# Substitutions in an antibody Fv against HypA

The target is hydrogenase maturation factor HypA: MHELGILMEIVKTVEKFAVENQVDKIETLVLQIGEISSVIPEYMKKVYPAAVEDTMLENAELEIEILPANGLCLDCGKEFHATVCGGICPDCGSRNMKLVSGRDFFIKEIVCT

The starting Fv, numbered sequentially along each chain: VH: QVQLQESGAEVMKPGASVKISCKATGYTFSKFIIEWMKQRPGGGLEYIGEIYPADGDTYYNEKFKGKATFTADTSSNTAYMQLSSLTSEDSAVYYCARLGWGLGYWGQGTTLTVSS VL: DIELTQSPATLSVTPGDSVSLSCRASQSVGNYLHWYQQKSHEPPRLLIKYASKSASGIPSRFSGSGSGTDFTLSINSVETEDFGMYFCGQIYQFPLTFGGGTKLEIK

Predicted complex (target, then binder):
């Protein structure tokens, strides 16, 4: 359910951007969603029509790109896909790592005319 | 304009089943989640669950699993709720609502009376 | 389940009075809390969305405030058409839940 609230805040941000930059029409909203974020992409797609109804994004397409959860090995510096590698550095076998992507979401792009 | 039209009032005997309809007009039916609520006289609202008409995916409040069953017919723009094994506890007004910013579109309500 | 507790249960006022209705959640719901008005024999009508934002077509005398667990609906200068039931509802997590309601009635 909070996906609808998140989309509402995104709509406000995009409309403010459009006013400030004198944008007439928004064609596409592109989001990047981390693969381990709390946001569920499929549910976000289902609630998107409700979020954009009667806004300047009403006829805008939603595109979602999934960002991989990448880790950085703190022992050897290797960057690797953490979920595929089970949190274990593929080069040195260390479990000493930190996530460098895949937790957050972003507005990647607003395609307009 | 968005409208949700529910079926008419029902009087049923204990143990029977009933199917309440919710016909949608004024928007693309398959794109929006339909929610179902129960309201007993003098009581607050209870959430029964929801259906996404495009793929038929459902969620049921645990209190209503086994009691309520949702379906949707995208060719007639109509959502349905079936209530089974009726008891006097099922006597209530039932609402369908379309997901919007906070359930902004509601049907007129269907009154169900279960009595012997 | 998130329990919403509304108070008072009944509020008797004269038109022109200003009132506040309370809704308390059993755990934080952030700002994912809505307010509804329901008159006799009518479905609920959305008044305030996301704790503080007016729904389309709602008179400015209605306002909402709060976040987390404590929420307030304010009606500035009650009008005769405002009498009826008021519910809060949360959309933070499944199942969706509603408060028991506050009846606003003429004194």
């Amino acid at each position: 359910m909070h996906e609808l609230g998140i989309l509402m805040e995104i709509v406000k941000t995009v409309e403010k951007f459009a006013v400030e930059n004198q944008v007439d029409k928004i064609e596409t909203l592109v989001l990047q969603i981390g693969e381990i974020s709390s946001v569920i992409p499929e549910y976000m797609k289902k609630v998107y029509p409700a979020a954009v109804e009667d806004t300047m994004l009403e006829n805008a397409e939603l595109e979602i790109e999934i960002l991989p959860a990448n880790g950085l090995c703190l022992d050897c510096g290797k960057e690797f896909h953490a979920t595929v590698c089970g949190g274990i550095c593929p080069d040195c076998g260390s479990r000493n790592m930190k996530l460098v992507s895949g937790r957050d979401f972003f507005i990647k792009e607003i395609v307009c005319t | 304009q968005v409208q949700l039209q529910e079926s008419g009032a029902e009087v049923m005997k204990p143990g029977a089943s009933v199917k309440i309809s919710c016909k949608a007009t004024g928007y693309t039916f398959s794109k929006f989640i339909i929610e179902w609520m129960k309201q007993r006289p003098g009581g607050g609202l209870e959430y029964i669950g929801e259906i996404y008409p495009a793929d038929g995916d459902t969620y049921y409040n645990e209190k209503f699993k086994g009691k309520a069953t949702f379906t949707a017919d995208t060719s007639s723009n109509t959502a349905y709720m079936q209530l089974s094994s009726l008891t006097s506890e099922d006597s209530a007004v039932y609402y369908c609502a379309r997901l919007g910013w906070g359930l902004g579109y509601w049907g007129q309500g269907t009154t169900l009376t279960v009595s012997s | 389940d998130i329990e919403l507790t509304q108070s008072p249960a009944t509020l008797s006022v004269t038109p022109g009075d200003s009132v506040s209705l309370s809704c308390r959640a059993s755990q934080s719901v952030g700002n994912y809390l809505h307010w509804y008005q329901q008159k006799s024999h009518e479905p609920p009508r959305l008044l305030i969305k996301y704790a503080s934002k007016s729904a389309s077509g709602i008179p400015s005398r209605f306002s909402g405030s709060g976040s987390g667990t404590d929420f307030t609906l304010s009606i500035n200068s009650v009008e005769t058409e405002d009498f009826g039931m008021y519910f809060c509802g949360q959309i933070y997590q499944f199942p969706l839940t509603f408060g028991g309601g506050t009846k606003l009635e003429i004194k």

All structures and binding effects here are computed rather than measured, so they may be mistaken.

## Step 1: VH R98L and VL Y32L+Y92V

VH R98 forms a salt bridge with target E53, VL Y32 rests against target G5, and VL Y92 grazes target M1 and H2. Replacing all three is predicted to be strongly deleterious.

No reliable binding pose emerges. Losing the charge pair is a plausible cause, but the three effects cannot be separated.

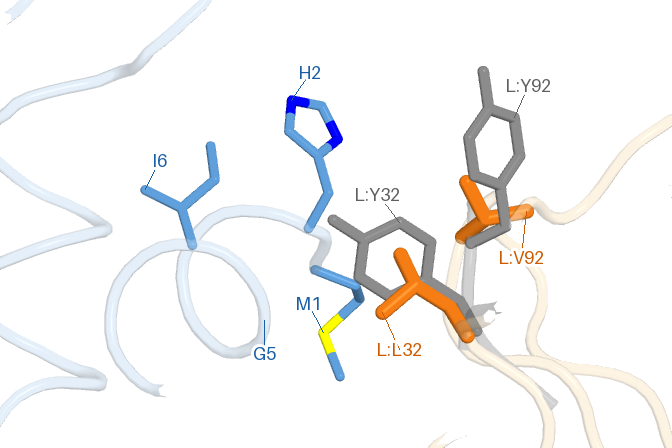
VL Y32L+Y92V overlaid on the earlier pose near target M1, H2, G5 and I6, with old side chains gray, new ones orange and the target blue. The close-ups each come from a single predicted structure, whose polar contacts are dashed; the description keeps to bonds found in a majority of the models.

## Step 2: VH F32G+R98I and VL Y92V

VH F32 lies against target P49 and A50, while VH R98 pairs with target E53 and VL Y92 skims the target's N-terminus. Predicted affinity decreases sharply.

The binding mode becomes uncertain. Glycine removes a ring and isoleucine a charge, and either loss could matter.

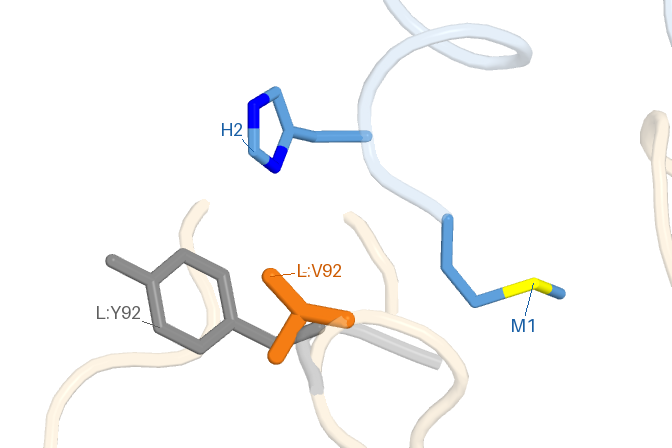
VL Y92V overlaid on the earlier pose beside target M1 and H2.

## Step 3: VH F32W

This substitution enlarges the ring that covers target P49 and A50. It is predicted to be highly deleterious.

The Fv can no longer be placed with confidence. This helical patch may have room for a phenyl ring but not for tryptophan's bulkier indole.

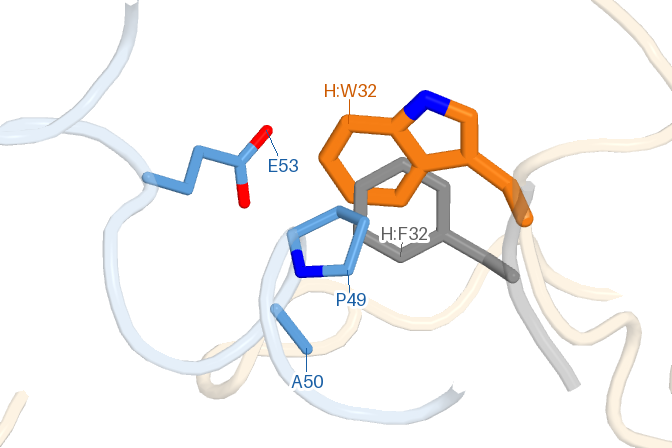
VH F32W with target P49, A50 and E53.

## Step 4: VL I91M

VL I91, in CDR-L3, sits against target M1. With methionine here, predicted affinity increases, and the variant becomes the parent sequence, the baseline for further substitutions.

VL M91 only brushes target M1 and L4, but VH I33 gains contact with target K46. An unbranched, flexible side chain may let the whole Fv settle more comfortably.

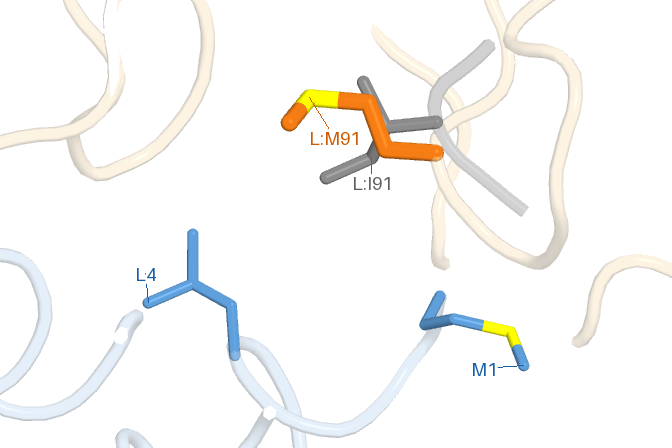
VL I91M with target M1 and L4.

## Step 5: VH G100F and VL Y50F+F94W

VH G100 lightly touches target L4 and A50, VL Y50 meets target M8, and VL F94 contacts target M1 and Y43. Together, the substitutions bring a large decrease in predicted affinity.

There is no dependable pose to inspect, though the two enlarged side chains could crowd the interface.

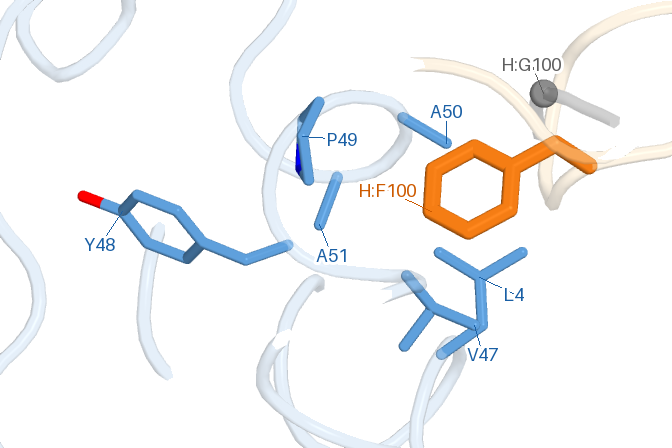
VH G100F overlaid on the earlier pose near target L4, V47 and A50.

## Step 6: VL Y32F

The CDR-L1 tyrosine resting on target G5 loses its hydroxyl. The change is predicted to be neutral and is not kept.

Phenylalanine still covers target G5 and also reaches H2, suggesting that the hydroxyl contributes little.

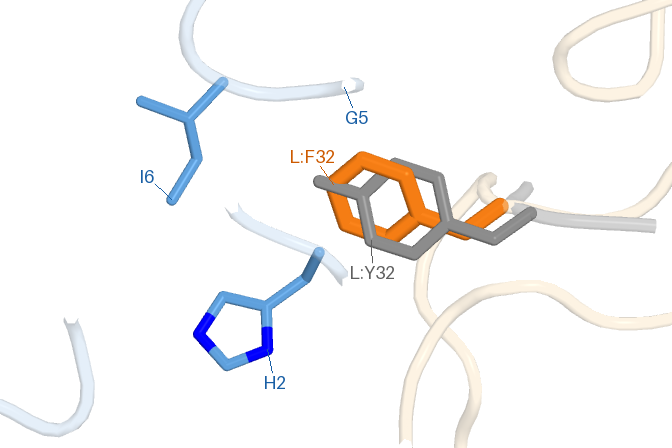
VL Y32F with target H2, G5 and I6.

## Step 7: VL Y32G

Now the same tyrosine over target G5 loses its entire side chain. This is predicted to be beneficial, and it joins the parent sequence.

VL G32 makes no persistent target contact, so direct interactions do not explain the gain. Since phenylalanine makes no difference, removing the ring or loosening the backbone may help the neighboring loops approach the target.

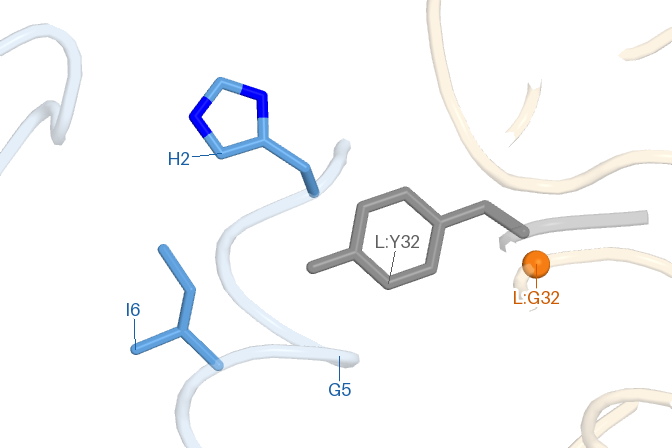
VL Y32G with target H2, G5 and I6.

## Step 8: VH I33D+D55W+G100N

VH I33 contacts target Y43 and K46, VH D55 forms a salt bridge with that lysine, and VH G100 skims target L4, M8 and A50. Predicted affinity decreases steeply.

No convincing complex forms. Possible causes include a charge placed in a nonpolar contact, the lost salt bridge and crowding at the glycine.

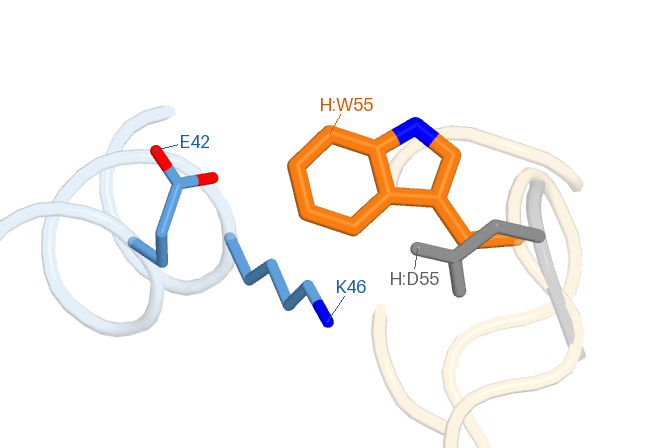
VH D55W overlaid on the earlier pose near target E42 and K46.

## Step 9: VH Y52L+D55S and VL Y92L

VH Y52 leans on target K46 while VH D55 pairs with its charge. VL Y92 contacts target H2, and their backbones share a hydrogen bond. The combination is predicted to be deleterious.

Both leucines preserve those contacts. Target M1 even gains a backbone hydrogen bond with VL L92 and packing from VH L99 and VL M91. VH S55, however, loses the salt bridge, a likely cost that this step does not isolate.

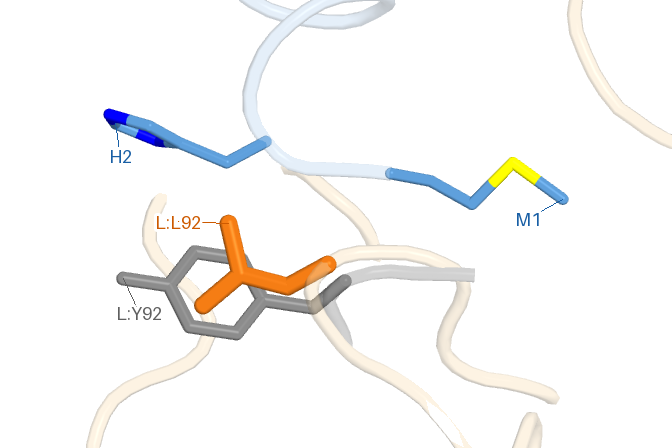
VL Y92L with target M1 and H2.

## Step 10: VH W101K

VH W101, in CDR-H3, lies against target M8 and A51 and hydrogen-bonds to the A51 backbone. With lysine, predicted affinity is essentially unchanged, so the parent sequence stays.

Lysine keeps both packing partners and bonds to the backbone of target E53 instead, while VH L99 loses contact with target L4. The lysine's long hydrocarbon stem apparently stands in for the ring.

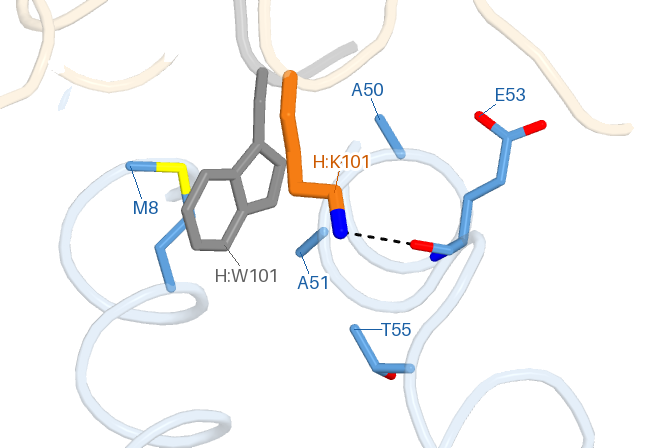
VH W101K with target M8, A51 and E53.

## Step 11: VH S30A

VH S30, in CDR-H1, has no lasting contact with the target. Alanine is predicted to be neutral and is not adopted here.

It makes no stable contact either, which probably explains why the swap matters so little.

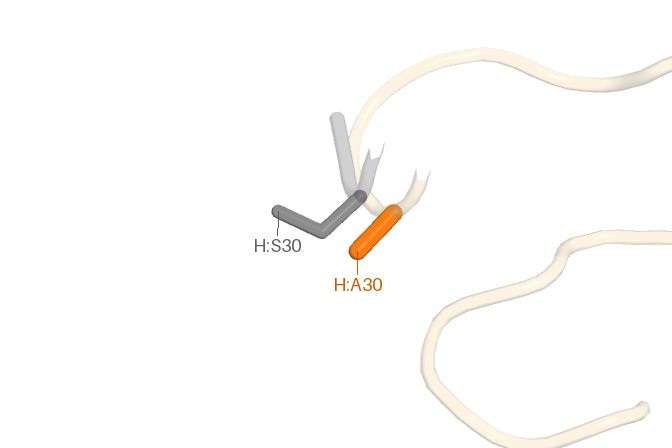
VH S30A, with no target residue close enough to draw.

## Step 12: VH F32L+D55Q and VL Q93E

VH F32 now contacts target P49, A50 and E53, VH D55 pairs with target K46, and VL Q93 grazes target M1. The predicted effect is strongly deleterious.

The pose is too uncertain to read. Losing the ring and the aspartate's charge could weaken two neighboring contacts at once.

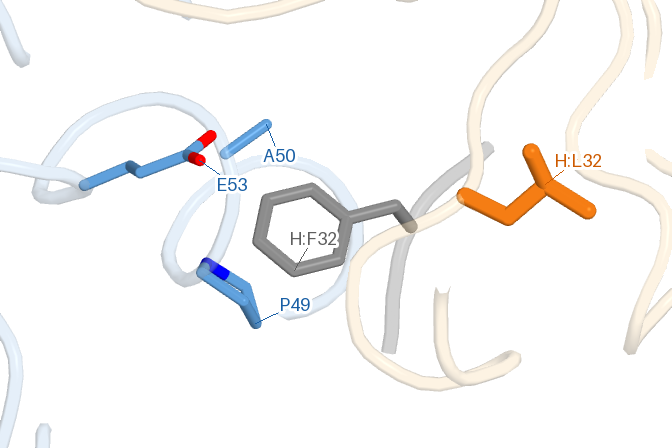
VH F32L with target P49, A50 and E53.

## Step 13: VH F32W+E50V+Y52E

VH F32 covers target P49, A50 and E53, VH E50 hydrogen-bonds to target Y43, and VH Y52 flanks target K46. Predicted affinity decreases greatly.

No trustworthy pose results. VH F32W is damaging alone in step 3 and may suffice here, so we learn little about the other two substitutions.

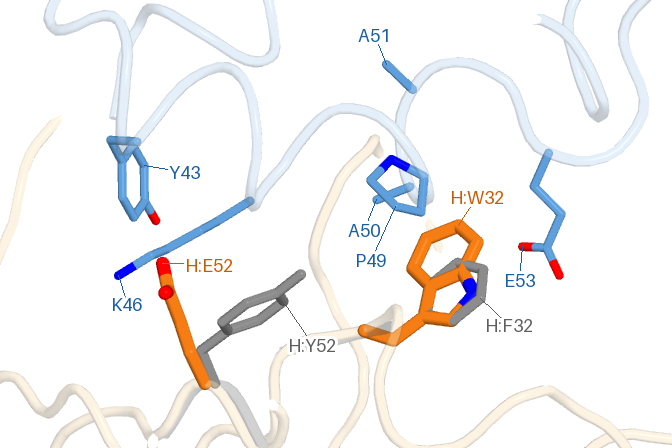
VH F32W+Y52E overlaid on the earlier pose near target Y43, K46, P49 and A50.

## Step 14: VH S30A+W101K and VL K53L

VH W101 contacts target M8 and A51, whereas neither VH S30 nor VL K53 steadily engages the target in the parent sequence. The trio is predicted to be beneficial, and all three are carried forward.

VH A30 stays out of contact, VH K101 meets target M8 and hydrogen-bonds to the E53 backbone, and VL L53 just reaches target M8. Each VH substitution is neutral alone, which points to VL K53L or a combined effect. Leucine may suit the methionine's surroundings better than a charge does.

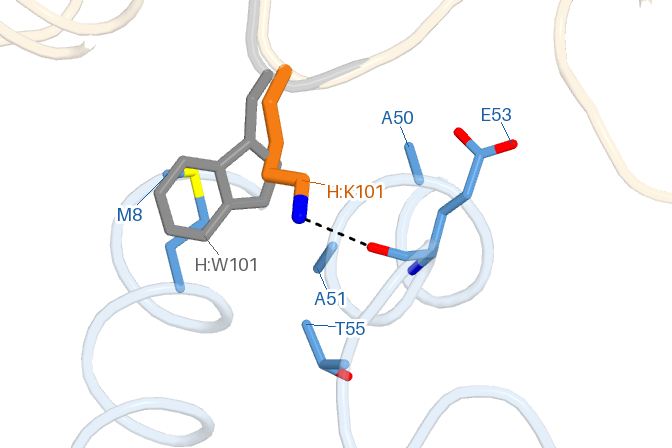
VH W101K with target M8, A51 and E53.

## Step 15: VH G100F

VH G100 makes only glancing contact with target L4 and A50. Phenylalanine, this time on its own, causes a large decrease in predicted affinity.

The ring lies against target E53 instead. It probably cannot fit where the glycine sits, which may also contribute to the result of step 5.

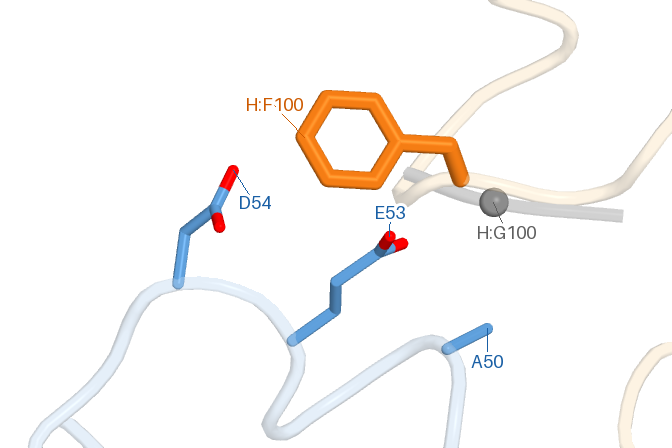
VH G100F with target A50, E53 and D54.

## Step 16: VH G100E

The same glycine beside target L4 and A50 becomes glutamate. This is predicted to be deleterious.

VH E100 only grazes target E53. VH K101 gains contacts with target A50 and A51, and VL Y50 with target L4, but these do not compensate. Like-charge repulsion may play a part, though a need for glycine's small size or flexibility would explain both replacements.

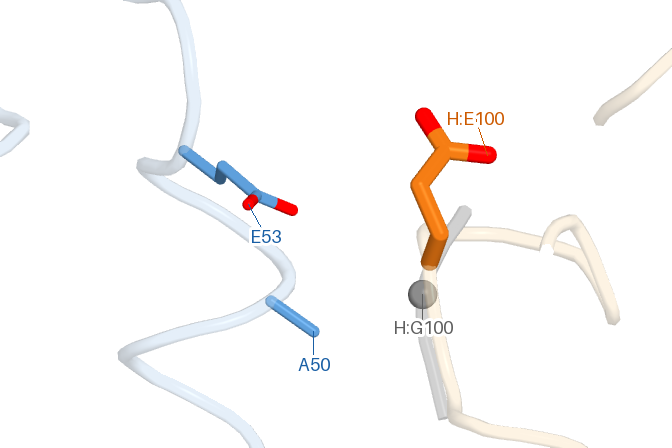
VH G100E with target A50 and E53.

## Step 17: VL Y92F

VL Y92 rests on target H2 and forms backbone hydrogen bonds with target M1 and H2. Removing its hydroxyl is predicted to be neutral, and tyrosine stays.

Phenylalanine keeps both interactions with target H2, though not the bond to M1. The hydroxyl appears dispensable.

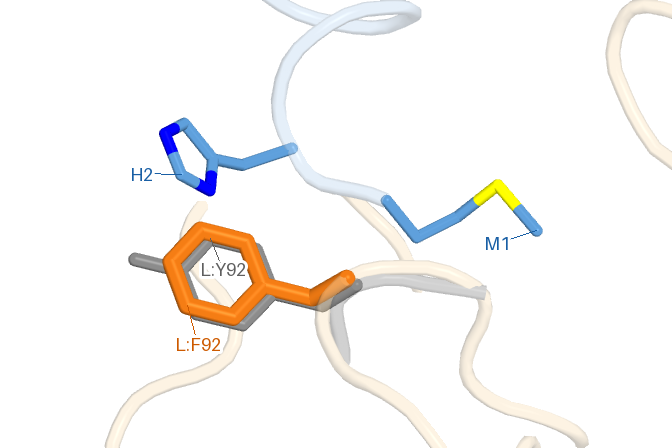
VL Y92F with target M1 and H2.

## Step 18: VH K31P

VH K31 lies against target P49. Predicted affinity hardly moves with proline, and the parent sequence is retained.

Proline touches the same residue, suggesting that this contact depends on nonpolar surface more than charge.

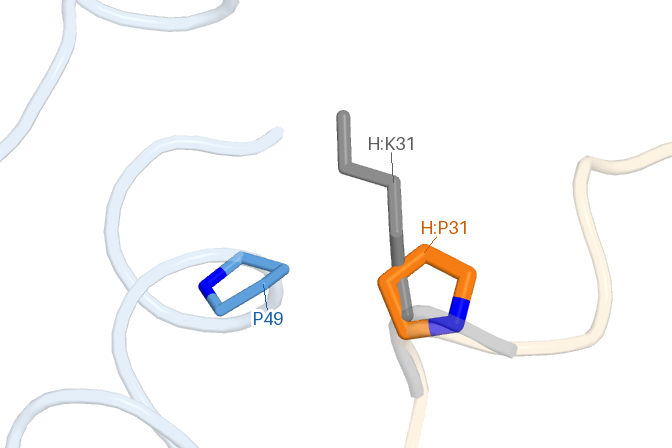
VH K31P with target P49.

## The result: VH S30A+W101K and VL Y32G+K53L+I91M

The best design comes from step 14, and its sequence is: VH: QVQLQESGAEVMKPGASVKISCKATGYTFAKFIIEWMKQRPGGGLEYIGEIYPADGDTYYNEKFKGKATFTADTSSNTAYMQLSSLTSEDSAVYYCARLGKGLGYWGQGTTLTVSS VL: DIELTQSPATLSVTPGDSVSLSCRASQSVGNGLHWYQQKSHEPPRLLIKYASLSASGIPSRFSGSGSGTDFTLSINSVETEDFGMYFCGQMYQFPLTFGGGTKLEIK

Its predicted affinity is far higher than that of the starting Fv, and its interface is modelled with confidence.

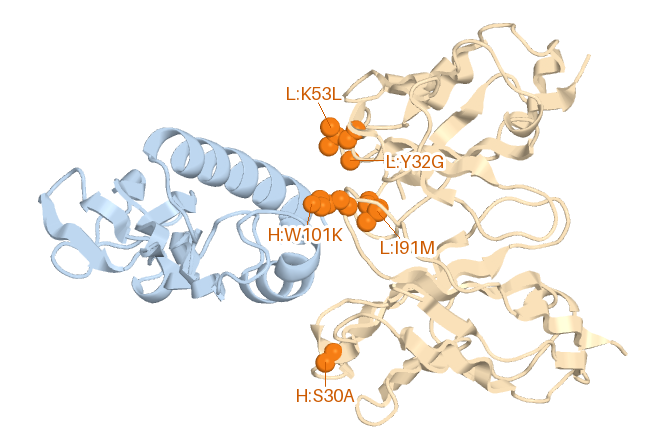
The final complex, with HypA pale blue, the Fv pale orange and the substituted side chains as orange spheres.

## What HypA wants from a binder

The predictions favor keeping the charge pairs: acidic VH D55 and D57 at target K46, and basic VH R98 at target E53. Around them, VH I33, E50 and Y52 engage target Y43 and K46, while nonpolar VH F32 and L99 cover target V47, P49 and A50. Of these binder positions, only VH F32 is tested alone, so the case for the others rests on contacts and combined substitutions.

Near the target's N-terminus, the favored design keeps aromatic or aliphatic side chains: VL Y50 on target G5 and M8, VL F94 and L96 on target M1, and tyrosine at VL 92 on target H2, where phenylalanine also serves. VH 101 accepts tryptophan or lysine, both of which offer nonpolar surface and a hydrogen-bond donor.

Predicted gains come from glycine at VL 32, methionine at VL 91 and the combination containing VL K53L, although those three VL residues make little direct contact. The predictions argue against enlarging VH F32, putting a bulky or acidic side chain at VH G100, and making combined changes that remove the VH salt bridges.